A nanobody against Rhodobacter glutaredoxin

A tryptophan on a helix was the most distinctive residue of this site on Rhodobacter glutaredoxin. Beside it lay loops and strands rich in arginine and aspartate.

Target sequence: MRVELYRTRNCTEGQQVALWLWRAGVPHGDRDLSDPAVSADLRKRTRIGISPVVLVDGRAVWGTAREQIRRLRGLGIG

Starting nanobody: QVQLVESGGGLVQAGGSLRLSCAASGSGSSYLNLGWYRQAPGKQRDFLAVIHPDRPPLYADSVKGRFTISRDNAKNTAYLQMNSLKVEDTAVYYCAARDEREGPYLYWGQGTQVTVSS

Predicted complex (target, then binder):
Amino acid sequence: MRVELYRTRNCTEGQQVALWLWRAGVPHGDRDLSDPAVSADLRKRTRIGISPVVLVDGRAVWGTAREQIRRLRGLGIG
Amino acid sequence: QVQLVESGGGLVQAGGSLRLSCAASGSGSSYLNLGWYRQAPGKQRDFLAVIHPDRPPLYADSVKGRFTISRDNAKNTAYLQMNSLKVEDTAVYYCAARDEREGPYLYWGQGTQVTVSS
């Protein structure tokens, strides 16, 4: 599965998801939503403009870091 | 292909310091997220820290305040400054890399031994 994290630079929830992905050894992208081009691309693909968001094979997972981690584990990630 | 070479390991007394280096080379190495893990005898591999090219580093709680990760983008090299070393920091330290633009691969170095004596 292809995992891509989108987060703003100083988002506490986003940092928690990133740390969990690294600790779990999950290969992932980590794109910076503070870049307007990245933000625009995410909105075009998903209609989501919040941080953090994880895409799993293009499908969006959002919510609190705890909720996103739970859903990622439910997909067999981590 | 990305190649990672760790250096700077060795024997050090408790309370001492070491600086580890991870030199990355090969195609695409300028866009790497560079990180450090360690594995002690009989334990699972632990994540320590990662530095992205243009964002603040992330640290595991176990090393926050004692270890500092940094990078030299011109040399594609990450550094792990380890201070106030404890016997429980004894492990093989591994560099890991991921190209931020590319797919799911993590690249691993061969590891460097760090031994902390009391």

Residues are numbered sequentially along each chain, not by an antibody scheme. All structures were computed, and every reported shift in binding reflects a model's assessment of the interface, not a measurement.

At the start, the binder's Asn33, Phe47, Val50 and Arg98 surrounded that tryptophan, Trp22, while binder Tyr37 hydrogen-bonded to its backbone. The binder's CDR2 loop met target Arg9, Asp30 and Asp32, and CDR3 reached target Pro27. Each step altered the running best, initially this design.

Step 1. The G103P/P104D variant was predicted to engage the target far more strongly than the starting design. In CDR3, Gly103 had lacked a steady partner, whereas Pro103 formed a main-chain hydrogen bond with the backbone of target His28. Binder Pro104 had rested on target Pro27; Asp104 only grazed that residue and Arg2. Proline at 103 may have stiffened the loop for backbone pairing, although neither change was isolated. Both were carried forward.

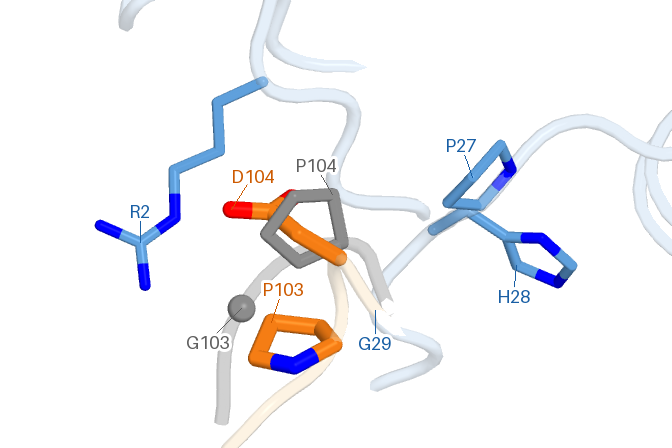
G103P/P104D with target Arg2, Pro27, His28 and Gly29, showing old side chains in gray, new ones in orange and target residues in blue. Only one of the repeated predictions is pictured each time, with dashes for its possible hydrogen bonds; the discussion ignores those that don't recur across predictions.

Step 2. L58I/D104P rendered the binder far less potent in the model than the running best. Binder Leu58 had lain against target Gln15 and Ala18, while binder Asp104 had made only light contact. The variant could not be placed reliably, so the cause remained open: a branched isoleucine might have fitted the helix poorly, or consecutive prolines might have distorted CDR3. Neither change was kept.

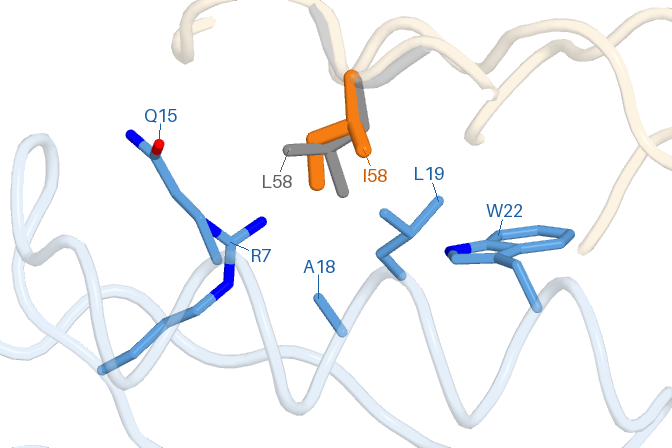
L58I, with the variant laid onto the earlier design's pose, beside target Arg7, Gln15, Ala18, Leu19 and Trp22.

Step 3. Following H52F, the binder was predicted to bind more strongly, and it became the running best. Its His52 had touched and hydrogen-bonded to target Asp30, but Phe52 merely brushed target Arg7, Trp22 and Asp30. Binder Arg55 also lost contact with target Asp32. These sparser contacts did not explain the gain.

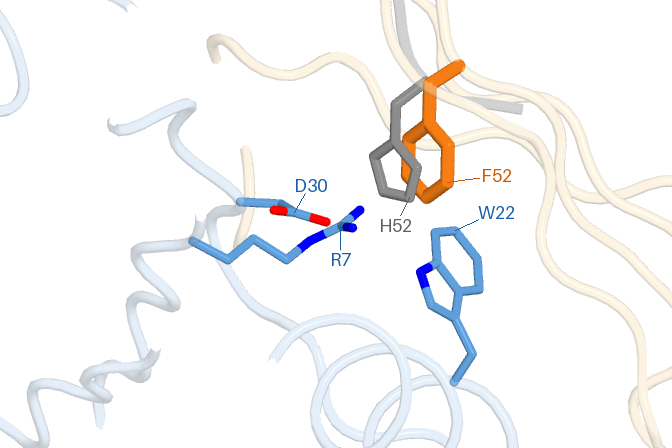
H52F with target Arg7, Trp22 and Asp30.

Step 4. D54Y/R55W left the modelled hold tighter, and both changes were kept. Binder Tyr54 preserved a backbone hydrogen bond to target Arg9 while removing a negative charge near target Asp32. Binder Arg55 had formed a salt bridge with target Asp30, but close to the target's positive Arg7. Trp55 instead spread across target Arg7 to Arg9 and Asp30 to Asp32, hydrogen-bonding to Asp30. Binder Phe52 and Leu58 also settled against target Trp22 and Leu19, respectively. Broader packing and reduced repulsion could both have contributed.

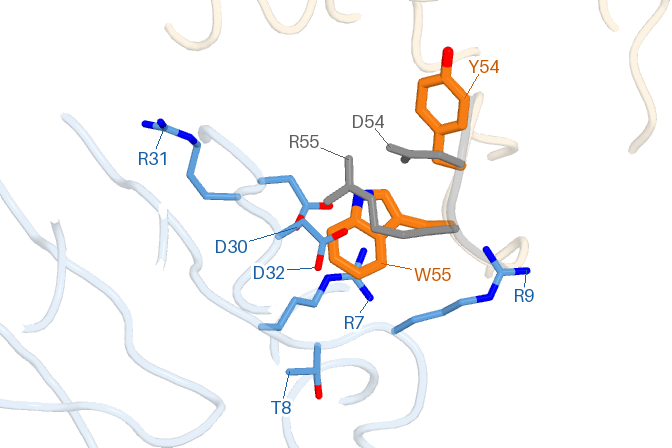
D54Y/R55W with target Arg7, Thr8, Arg9, Asp30, Arg31 and Asp32.

Step 5. The prediction was that Y59W/R98H weakened binding, and the pair was dropped. Either ring at binder position 59 only skimmed target Leu19. Binder His98 retained arginine's contacts with target Trp22 and His28 and added Pro27, but hydrogen-bonded to His28 only at the backbone. Elsewhere, binder Trp55 lost its hydrogen bond and Pro103 left target Gly29, while binder Glu100 gained packing. This mixed picture singled out neither change.

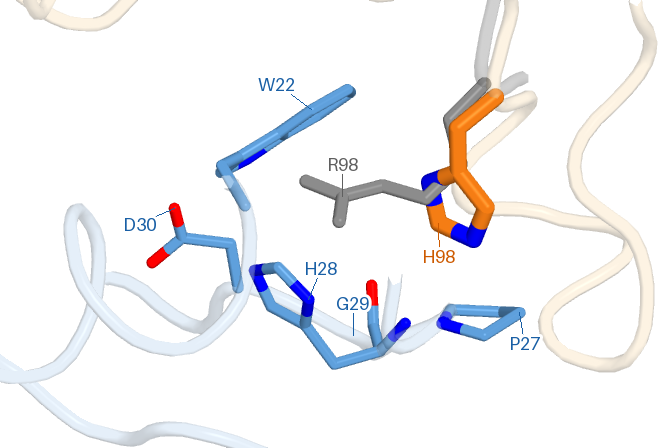
R98H with target Trp22, Pro27, His28, Gly29 and Asp30.

Step 6. The V50I/W55R variant engaged the target far more weakly in the model than the running best and was discarded. No dependable structure emerged. The changes enlarged a side chain resting on target Trp22 and removed the broad ring over the strands. Since earlier designs had accommodated Arg55, crowding at binder position 50 was a plausible, unproven contributor.

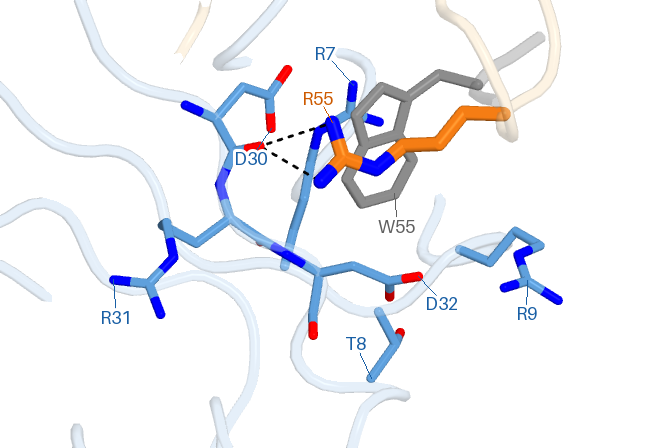
W55R with target Arg7, Thr8, Arg9, Asp30, Arg31 and Asp32.

Step 7. V50A/P56M made the binder's expected potency much lower and was not retained. Binder Ala50 still touched target Trp22, and Met56 extended proline's contact with target Arg9 to Arg7, Asp30 and Asp32. However, binder Tyr54 lost its bond to target Arg9, Arg98 its packing against target His28, and Leu106 its contact with target Trp22, which binder Leu58 now reached. The new contacts apparently failed to compensate for those displaced.

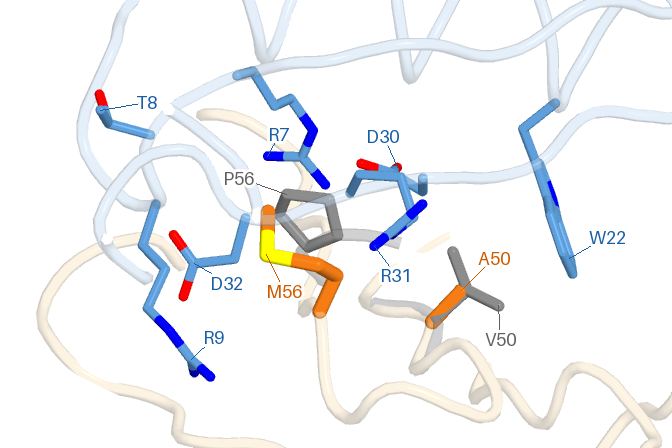
V50A/P56M, with the old binder laid onto the new pose, beside target Arg7, Thr8, Arg9, Trp22, Asp30, Arg31 and Asp32.

Step 8. V50P/L106I left the predicted hold far looser, and the running best stood. Binder Val50 and Leu106 had both leaned on target Trp22, and the variant found no trustworthy placement. Proline lacks a backbone amide hydrogen and may have disturbed the binder's strand, though the isoleucine could also have been responsible.

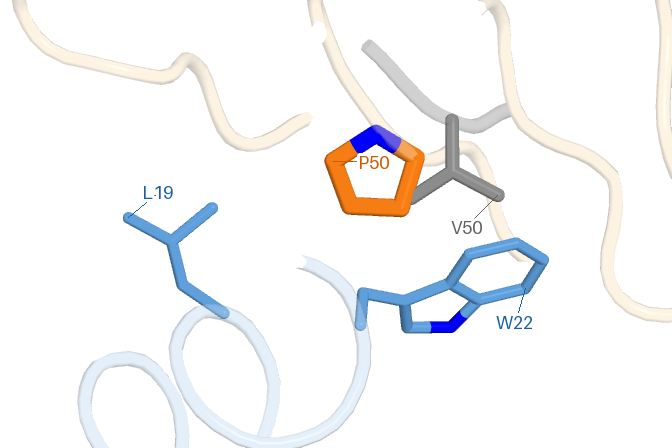
V50P with target Leu19 and Trp22.

Step 9. After N33D, computed binding was about as strong as before. Binder Asp33 lay against target Trp22 as the similarly shaped asparagine had, suggesting that shape mattered more here than charge. A new salt bridge between binder Arg98 and target Asp30 brought no net advantage, and Asn33 stayed.

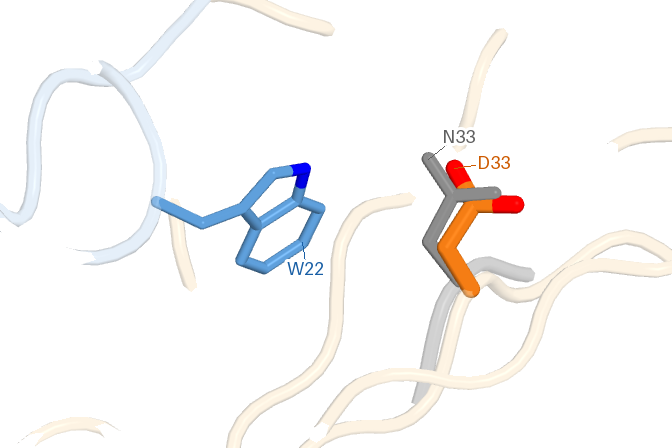
N33D with target Trp22.

Step 10. P56D left the modelled hold roughly as it was. Binder Pro56 had rested on target Arg9, whereas Asp56 found no lasting partner despite its complementary charge. A salt bridge from binder Asp104 to target Arg2 also disappeared. Neither contact seemed essential, but the change was not adopted.

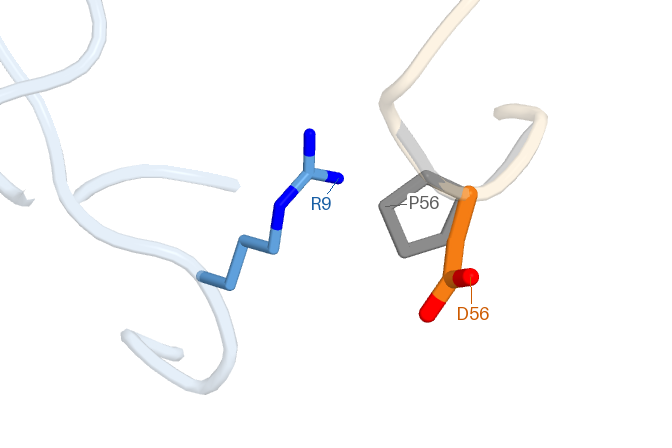
P56D with target Arg9.

Step 11. W55K was expected to weaken binding greatly and was rejected. Binder Lys55 made a salt bridge with target Asp30 and touched Asp32, but gave up most of tryptophan's coverage and put a positive charge near target Arg7. Binder Phe52 also came away from target Trp22. An ion pair appeared a poor substitute for a flat ring, even on this charged surface.

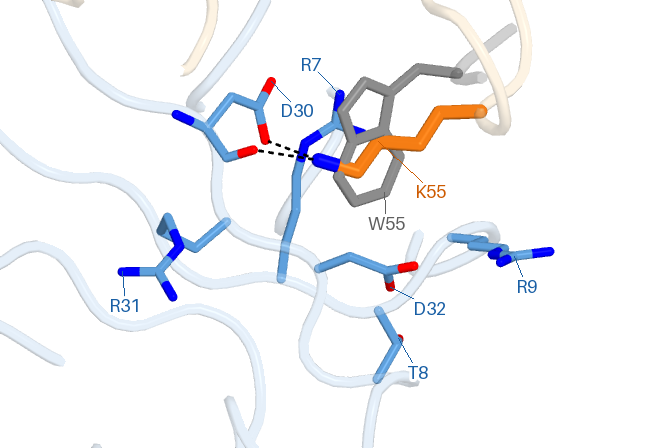
W55K with target Arg7, Thr8, Arg9, Asp30, Arg31 and Asp32.

Step 12. The F52D variant was predicted to engage the target less strongly than the running best and was set aside. Binder Phe52 had packed against target Trp22; Asp52 made no consistent contact. Binder Leu58 and Pro103 lost target Leu19 and Gly29, respectively, although binder Tyr54 gained contacts with target Arg9 and Asp32. A nonpolar ring probably suited the tryptophan's edge better than a carboxylate.

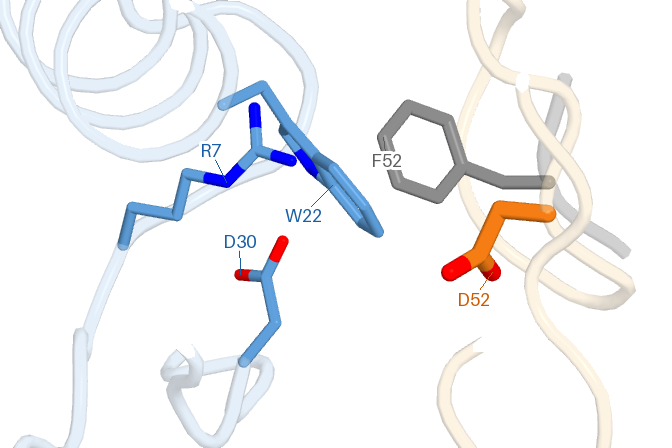
F52D with target Arg7, Trp22 and Asp30.

Step 13. Y59E rendered the binder less potent in the model, so Tyr59 remained. Tyrosine and glutamate alike made only glancing contact with target Leu19, leaving the decline unexplained by the contacts.

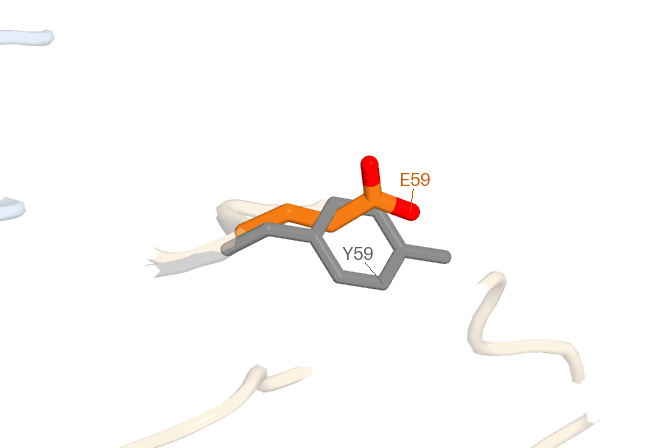
Y59E, with no target residue close enough to be drawn.

Step 14. Following E100K, predicted binding was weaker, and the change was dropped. Binder Glu100 had sat near the target's likewise negative Asp30, yet lysine formed no steady contact with that or any other target residue. Binder Trp55 meanwhile lost its contact with target Thr8 and its hydrogen bond to Asp30, so the cost may have been indirect.

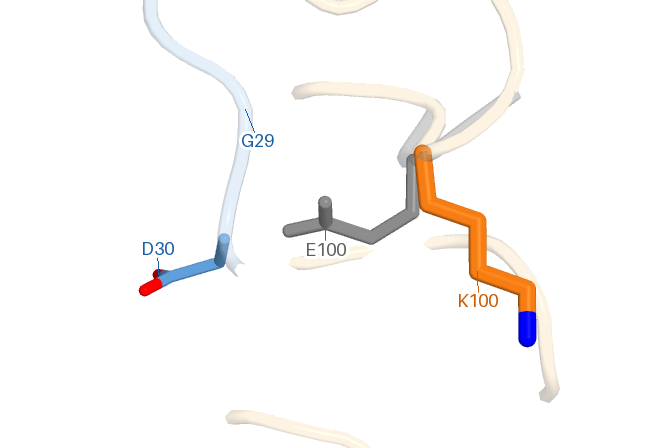
E100K with target Gly29 and Asp30.

Step 15. V50W left the computed hold far looser and was not carried forward. Binder Val50 had fitted against target Trp22, but the variant could not be positioned with confidence. The bulky ring probably occupied space needed by the target's own tryptophan. A close fit for valine would also agree with the paired changes that introduced isoleucine, alanine and proline here.

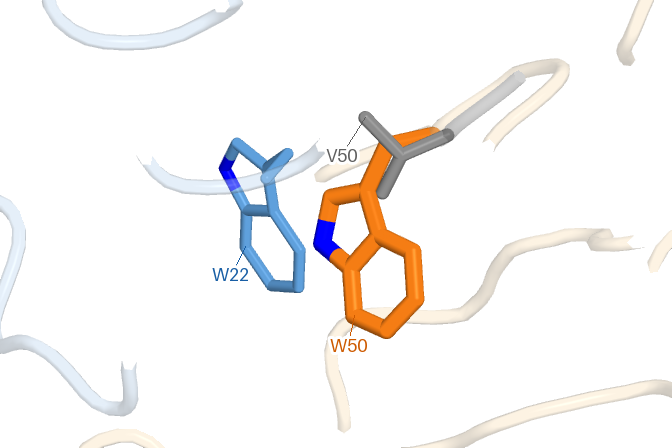
V50W with target Trp22.

Step 16. W55F was predicted to leave binding essentially unchanged, and Trp55 stayed. Binder Phe55 still covered target Arg7, Thr8, Arg9, Asp30 and Asp32, without the Arg31 contact or the hydrogen bond to Asp30, and binder Tyr54 gained packing against target Arg9. Set beside the lysine result, this suggested that the aromatic face mattered more than the hydrogen bond.

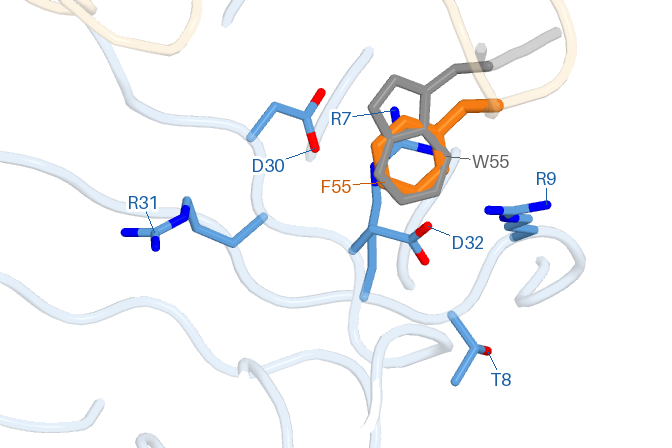
W55F with target Arg7, Thr8, Arg9, Asp30, Arg31 and Asp32.

Step 17. The E100H variant engaged the target far less strongly in the model than the running best and was discarded. Binder His100 removed the negative charge near target Asp30 but only grazed that residue and Gly29. Binder Asn33 gained a hydrogen bond to target Asp30, and Pro103 packed against target His28. As with E100K, however, binder Trp55 lost its Thr8 contact and Asp30 bond, hinting that glutamate helped keep the ring seated on the target.

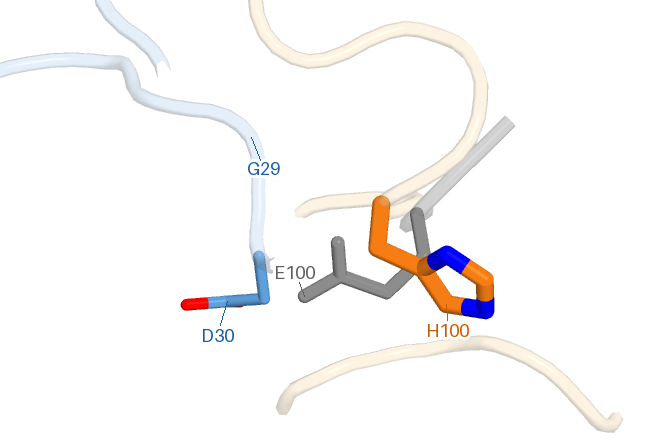
E100H with target Gly29 and Asp30.

Step 18. R98I rendered the binder more potent by prediction and was kept. Binder Ile98 gave up arginine's hydrogen bonds to target His28 but still packed against it and Trp22, adding Pro27. Binder Tyr37 closed onto target Trp22, and Glu100 onto target Gly29 and Asp30, although binder Trp55 lost its hydrogen bond. A compact nonpolar side chain apparently suited this cluster of rings. Histidine had made similar contacts in step 5, but it was more polar and came with another change.

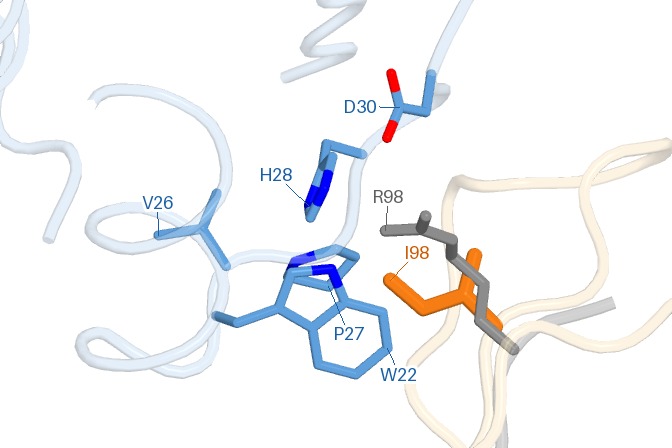
R98I with target Trp22, Val26, Pro27, His28 and Asp30.

The best design overall carried H52F/D54Y/R55W/R98I/G103P/P104D. Its interface was modelled with confidence, and it was predicted to bind far more strongly than the start.

Final nanobody: QVQLVESGGGLVQAGGSLRLSCAASGSGSSYLNLGWYRQAPGKQRDFLAVIFPYWPPLYADSVKGRFTISRDNAKNTAYLQMNSLKVEDTAVYYCAAIDEREPDYLYWGQGTQVTVSS

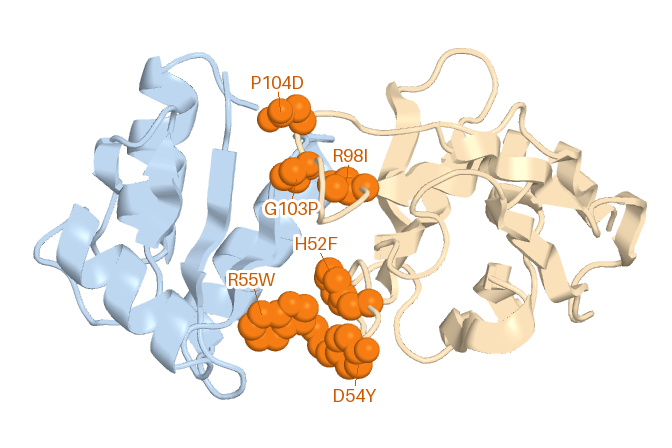
The whole final complex, with the target pale blue, the binder pale orange and side chains that differ from the start as orange spheres.

The predictions favored a close, largely nonpolar enclosure for target Trp22, built from binder Asn33, Tyr37, Phe47, Val50, Phe52, Ile98 and Leu106, with Leu58 farther along the target helix. Valine was preferred at binder position 50, phenylalanine at 52 and isoleucine at 98. Over the target's charged strands, they favored an aromatic ring at 55, either tryptophan or phenylalanine, beside Tyr54. In CDR3, they favored retaining Glu100 and introducing Pro103 with Asp104, a pair that ended with a backbone bond to target His28 and a salt bridge to target Arg2.

Binder positions 33 and 56 tolerated aspartate. The predictions disfavored bulk at 50, aspartate at 52, lysine at 55, glutamate at 59, and lysine or histidine at 100. For all the charge on this target, well-fitted packing was a better guide to predicted binding than the addition of an opposite charge.